Interviewer: What surface does this minibinder cover on its target, a phasin domain-containing protein from Erythrobacter?

The target sequence is: MTVIQQRPGSLSPRPDRAPQSSLGQRWSALHGKVAQIAQMADLSPEPLDQINTRFNNALSRTGALFGNHAHPAVERGVEDMEILVDMGLTALNEVESRGQDPGAPAFALWREVFHAREAILSVMEPTVA

The binder starts as: MREELKKLFEKLRKRYKHYKYFDRIIAVVRKSGGKATDEVLKELDEILFSDDDDDDDFNSEYAKHLLRGLLIILRLQLKKN

Computed backbone of the complex, before any changes:
Amino acid sequence: MTVIQQRPGSLSPRPDRAPQSSLGQRWSALHGKVAQIAQMADLSPEPLDQINTRFNNALSRTGALFGNHAHPAVERGVEDMEILVDMGLTALNEVESRGQDPGAPAFALWREVFHAREAILSVMEPTVA
Amino acid sequence: MREELKKLFEKLRKRYKHYKYFDRIIAVVRKSGGKATDEVLKELDEILFSDDDDDDDFNSEYAKHLLRGLLIILRLQLKKN
Repeated sequence: MTVIQQRPGSLSPRPDRAPQSSLGQRWSALHGKVAQIAQMADLSPEPLDQINTRFNNALSRTGALFGNHAHPAVERGVEDMEILVDMGLTALNEVESRGQDPGAPAFALWREVFHAREAILSVMEPTVA
Repeated sequence: MREELKKLFEKLRKRYKHYKYFDRIIAVVRKSGGKATDEVLKELDEILFSDDDDDDDFNSEYAKHLLRGLLIILRLQLKKN
């Protein structure tokens, strides 16, 4: 018997799944929402598997460097994108609910999110100097 | 929504404080008394969209794109009136 790890399950059966998502899961959920914006902009479907695989590979490389912790700047960036995209979808859905075409503002927003995504990936993938 | 936009703006300001255009954006908002008139929106467009040089680091580039997104959403909010 050692150290603390031997609780018989659960004096504290905390639902750690709901309030804590891995950064990869957050990135995936984020890009499901970005795909909705792209659909409103009438863009071709985004290659979500490729987008998510690229991020998860980059996480594995940085995790090895930082002891399996996400880089704080990346986590903060993902958080800020989540907030922007949620507000964007809300605003775009309101445009549709008024019978208006959201296509142009959806494309404009998608473009800025695309560049923000590439900036985060560039920080994680310093293969291009 | 307007309050949520303000909250994200202030968060970005704290996180990316070296982005050089924050002071200009705040000056435009103060000059207008906080009202989002067409003149304010045009001035914000000129700050955020007129210069595509990006010799800045990641923090400045990332902040620029998020702030551009905020302005797009703000315009959507104002058009529903």

Designer: It covers a helical face where nonpolar side chains lie beside acidic ones, including target E79, D80 and E112. The binder's first and fourth helices supply most of the contacts. All the complexes are models, and the binding outcomes are predicted from them rather than measured.

Interviewer: The first variant makes E4Y and L12V in the binder's first helix. E4 grazes target M87, and L12 rests against target D80. What happens?

Designer: It scores below the start. Y4 settles against M87, but V12 has no stable partner, and binder M1 and L5 lose M87. Those losses may outweigh the gain.

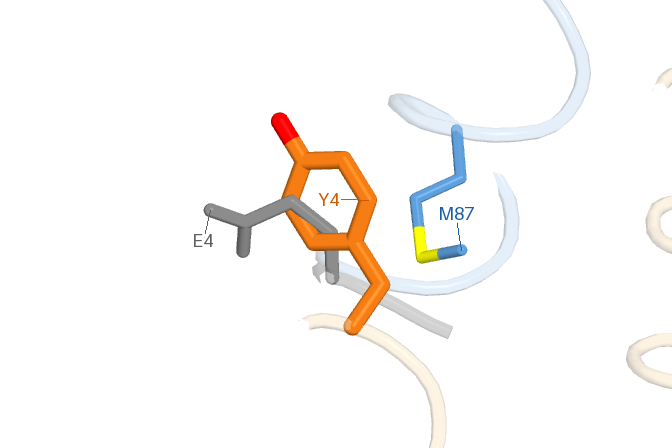
E4Y beside target M87, with the old side chain gray, the new one orange and target residues blue. In every panel, a dashed line is a polar contact in that particular model; the description keeps to bonds found in a majority of the models.

Interviewer: What about Y16F, in a binder loop? The tyrosine only brushes target G77 and D80.

Designer: That is predicted to impair binding severely. F16 still brushes D80, while binder M1 loses target M87 and T90. The missing hydroxyl may matter, though its faint contacts don't explain so large an effect.

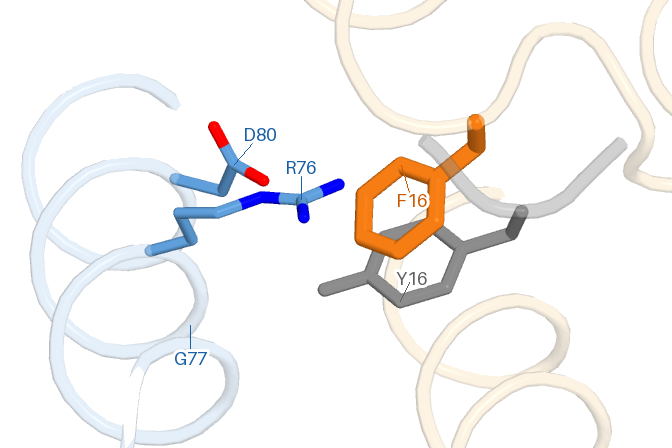
Y16F near target R76, G77 and D80.

Interviewer: Binder L8, in the first helix, lies against target I83, L84 and M87. How does L8F fare?

Designer: It scores above the start and becomes the best design so far. F8 keeps those partners and reaches target D80, which also gains a salt bridge from binder K11 and contact with Y16. The larger ring probably fills this mostly nonpolar patch better.

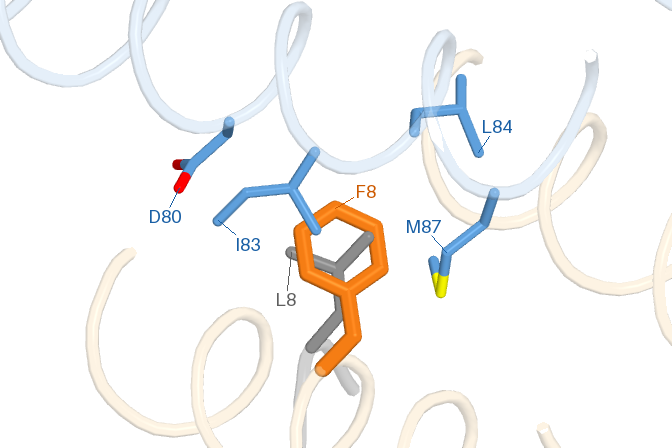
L8F with target D80, I83, L84 and M87.

Interviewer: With F8 carried forward, a variant adds R68H and K80D. In the fourth helix, R68 forms a salt bridge with target E112; in the end loop, K80 leans on target R98.

Designer: The pair scores far below the best design so far. H68 hydrogen-bonds to E112 and the new aspartate pairs with R98, but the salt bridges from R68 to E112 and from binder K11 to target D80 disappear. Those losses may be responsible, though neither mutation is isolated.

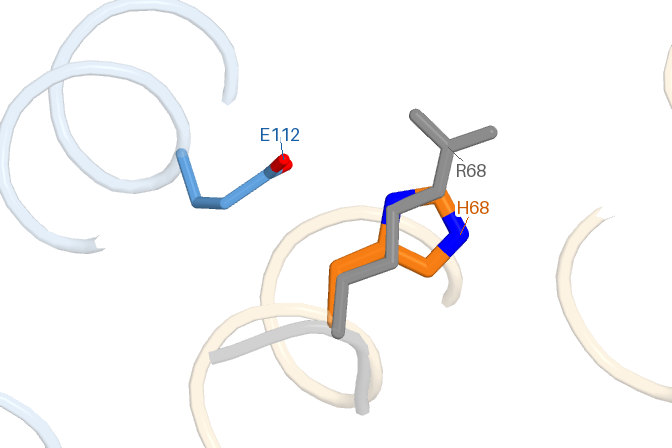
R68H beside target E112.

Interviewer: Suppose F8L gives up the ring on target D80, I83, L84 and M87, while F49K replaces a third-helix residue that skims target E112?

Designer: Together they are predicted to impair binding sharply. L8 holds only I83, and K49 finds no lasting contact. That fits a preference for the ring, although a charge at position 49 could also disturb the binder's fold.

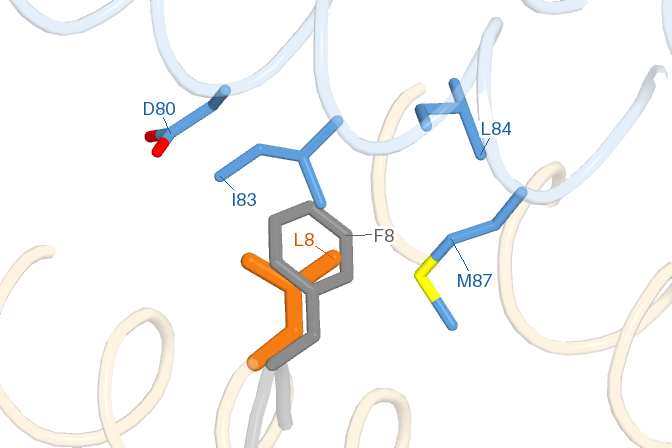
F8L with target D80, I83, L84 and M87.

Interviewer: In the fourth helix, binder L66 lightly touches target D80, M81 and L84. What does L66A do?

Designer: It is predicted to impair binding. Alanine only grazes L84, and binder K11 and Y16 lose interactions with D80. Leucine may help position the residues around it.

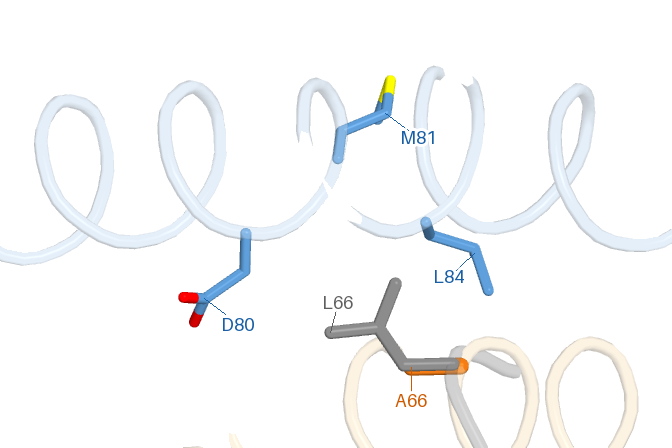
L66A near target D80, M81 and L84.

Interviewer: And L66I at that spot, combined with I72V? Further along the helix, I72 sits against target A108 and L109.

Designer: This variant scores below the best design so far. I66 meets target M81, V72 trades L109 for target P105, and binder I73 loses target L84. The altered shapes may seat the helix less well.

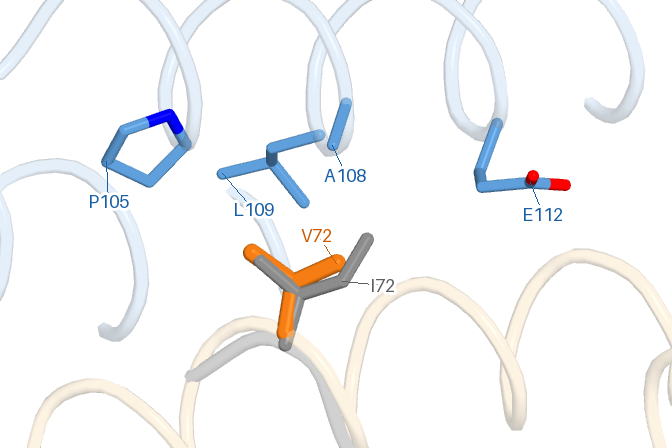
I72V among target P105, A108, L109 and E112.

Interviewer: Binder Y62, on the same helix, hydrogen-bonds to the backbone of target G77 and contacts M81, A116 and I120. What follows from Y62I?

Designer: Predicted binding is about unchanged, and the mutation isn't kept. I62 lies against target A119 and I120, while binder L66 closes onto M81 and L84. That repacking may offset the lost hydrogen bond.

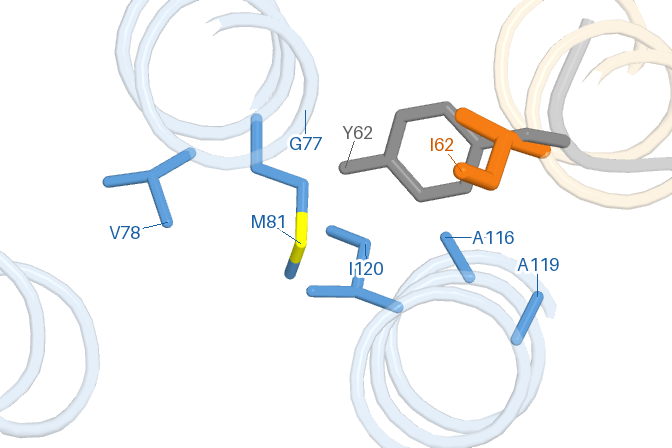
Y62I among target G77, M81, A116, A119 and I120.

Interviewer: Consider Y16F with F58P. Binder Y16 now hydrogen-bonds to target D80, and F58, in the fourth helix, covers target A73, A119, I120 and V123.

Designer: The combination scores far below the best design so far. F16 cannot make that hydrogen bond, and P58 merely skims target A119, S122 and V123. Both could contribute, though Y16F alone already has a large predicted cost in the starting design.

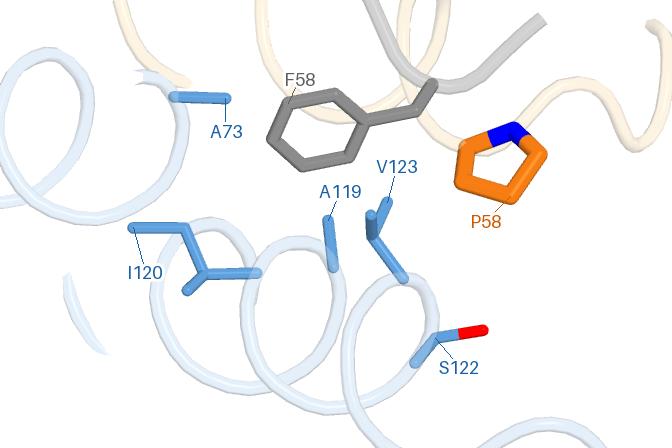
F58P near target A73, A119, I120, S122 and V123.

Interviewer: What if the ring on that patch changes through F58Y, while E4F replaces the glutamate grazing target M87?

Designer: That is predicted to impair binding greatly. F4 gains target I83 and M87, but binder M1 loses M87, and Y58 retains only V123. The hydroxyl may suit this nonpolar patch poorly, or a ring at position 4 may displace M1, as the E4Y variant also suggests.

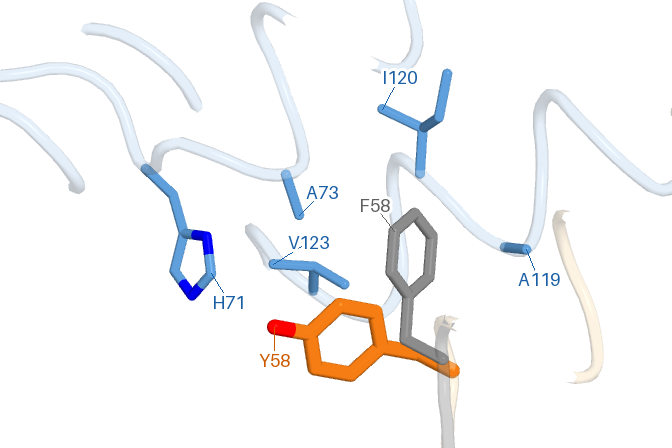
F58Y with target H71, A73, A119, I120 and V123.

Interviewer: Binder L12 rests against target D80. How does L12D compare?

Designer: It scores far below the best design so far. D12 puts a negative charge beside D80, binder K11 loses its salt bridge there, and F8 loses target L84 and M87. Repulsion probably unsettles the first helix.

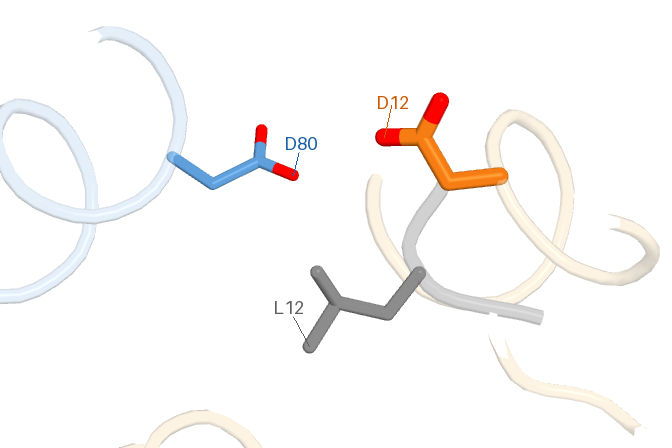
L12D beside target D80.

Interviewer: Take L5I with E61R. In the first helix, L5 contacts target M87; in the fourth, E61 hardly reaches target A119.

Designer: The pair is predicted to improve binding, so both join F8 in the best design so far. I5 still contacts M87, and R61 remains marginal at A119. The contacts don't explain the gain, and neither mutation can take the credit alone.

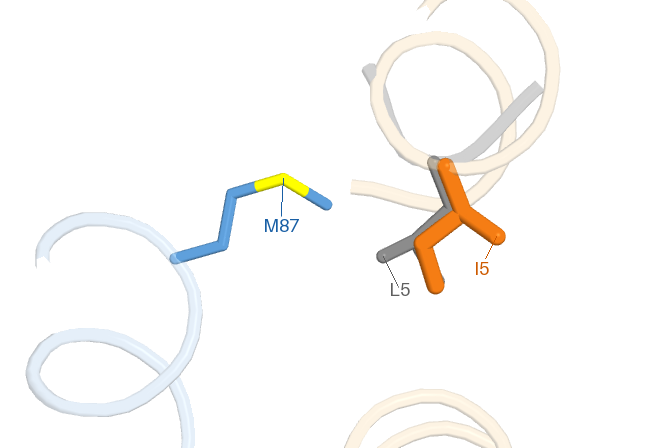
L5I beside target M87.

Interviewer: On that design, what do K11R and K80S do? K11, in the first helix, bridges to target E79 and D80 and touches I83, while K80 now pairs with target E94.

Designer: The variant scores about level, so both lysines stay. R11 preserves both salt bridges, and S80 exchanges the E94 pairing for a hydrogen bond from its backbone to target R98. Either positive side chain seems workable at position 11.

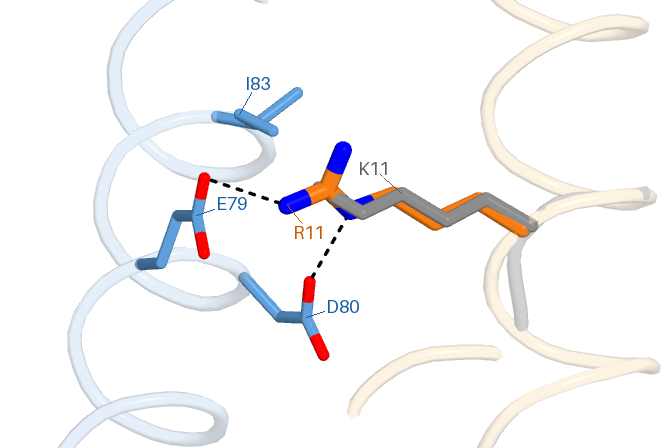
K11R with target E79, D80 and I83.

Interviewer: And K11Y, replacing the same lysine beside those two acids?

Designer: It is predicted to impair binding heavily. Y11 lies against D80 without either salt bridge, and binder R15 loses its hydrogen bond to the backbone of target R76. This acidic spot appears to need a positive partner.

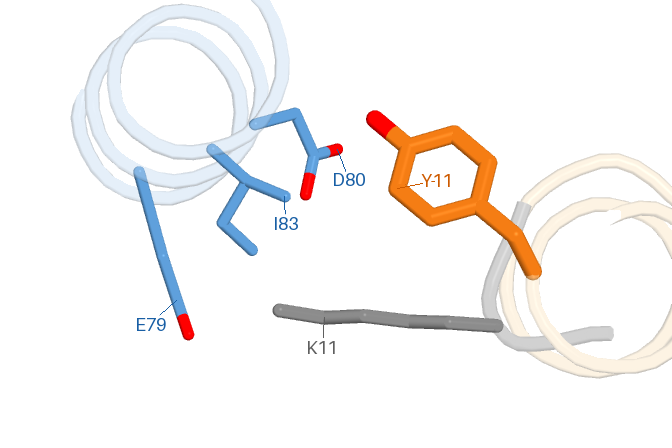
K11Y with target E79, D80 and I83.

Interviewer: How about R30D with Y62L? R30, in the second helix, has no regular target partner, while Y62 engages target G77, M81, A116 and I120.

Designer: There is little predicted difference, and neither is carried forward. D30 also stays off the target, and L62 keeps A116 and I120. As with isoleucine, nonpolar contact seems sufficient without the hydrogen bond.

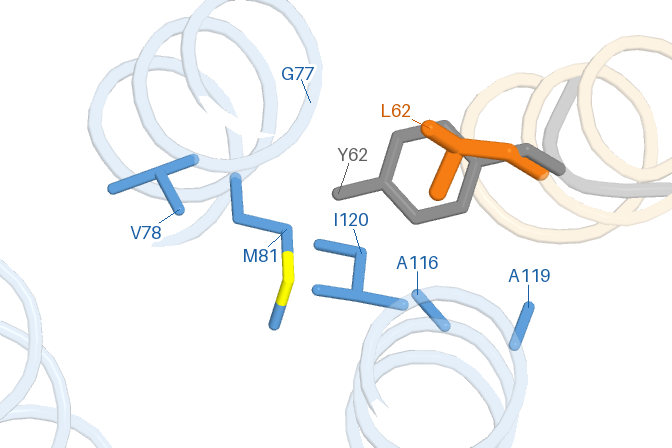
Y62L among target G77, M81, A116, A119 and I120.

Interviewer: A variant combines K11R, at target E79 and D80, with F58P, where the ring covers target A119, I120 and V123. Where does it land?

Designer: It scores below the best design so far. R11 maintains the salt bridges, but P58 contacts only target S122 and V123. Since arginine seems tolerated in the earlier pairing, losing the ring is the likelier cause.

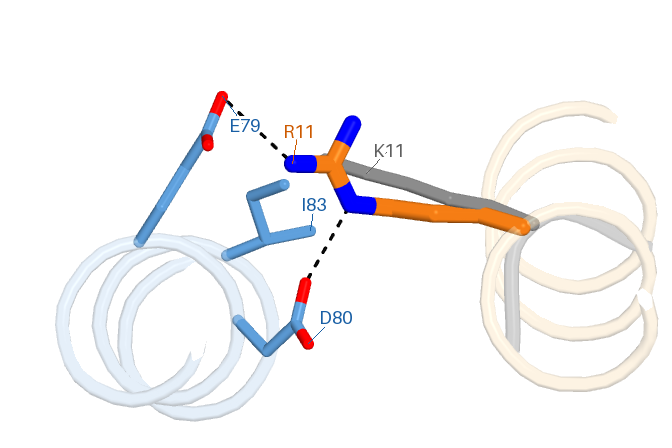
K11R near target E79, D80 and I83.

Interviewer: What if F58P removes that ring alongside K80S, which replaces the lysine paired with target E94?

Designer: This is also predicted to impair binding. P58 again gives up A119 and I120, and S80 just brushes target R98. Proline is the common factor, which points to poorer coverage of the nonpolar patch or an altered helix backbone.

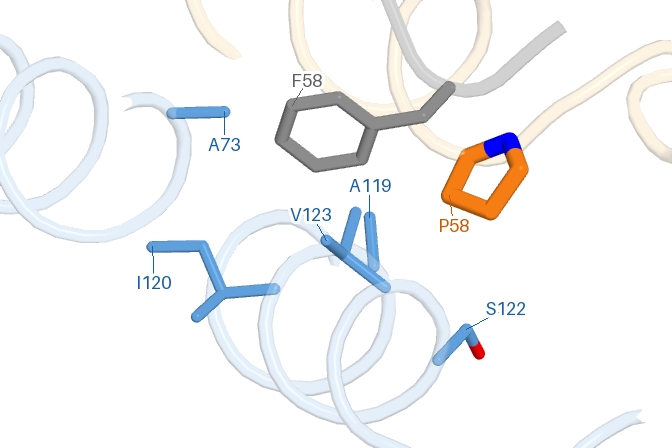
F58P with target A73, A119, I120, S122 and V123.

Interviewer: And I5N with L66V? Binder I5 contacts target M87, while L66 skims target D80, L84 and A116.

Designer: They score far below the best design so far. N5 still meets M87 and V66 grazes L84 and A116, but binder M1 loses target M87 and T90, and Y16 loses D80. A polar residue beside methionine may fit poorly, as may the shorter valine.

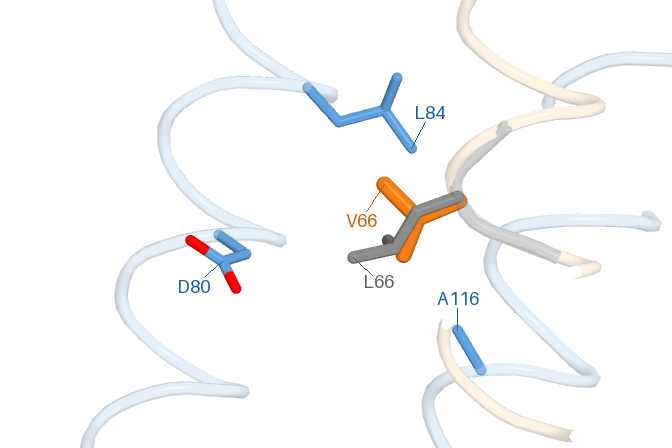
L66V near target D80, L84 and A116.

Interviewer: Which design is best overall?

Designer: The one carrying L5I, L8F and E61R. It scores above the start, and its interface is predicted with confidence.

Its sequence is: MREEIKKFFEKLRKRYKHYKYFDRIIAVVRKSGGKATDEVLKELDEILFSDDDDDDDFNSRYAKHLLRGLLIILRLQLKKN

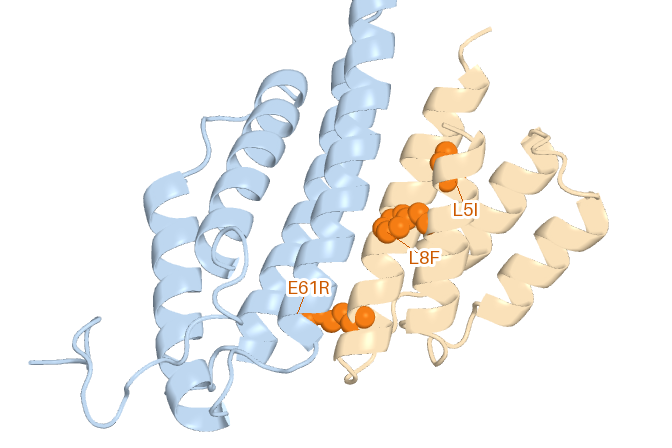
The final complex, with the target pale blue, the binder pale orange and the side chains changed by L5I, L8F and E61R as orange spheres.

Interviewer: What does this target want from a binder?

Designer: The predictions favor nonpolar coverage of target I83, L84 and M87, with phenylalanine at binder position 8 supported by M1, I5 and I73. Around target E79 and D80, they favor a positive side chain at position 11 alongside R15, leucine at 12 and tyrosine at 16.

Along the binder's fourth helix, they favor F58 over target A119, I120 and V123, and leucine at 66, while position 62 appears to accept tyrosine, isoleucine or leucine. Binder H65 and R68 supply polar partners for target E112, and binder I72 and L76 extend the nonpolar contact. The benefit of I5 and R61 is predicted only as a pair.

The clearest things to avoid are an acid at position 12, losing the charge at 11, removing the hydroxyl at 16 and shrinking 66. Paired mutations also argue, less certainly, against aromatic rings at 4 and proline or tyrosine at 58.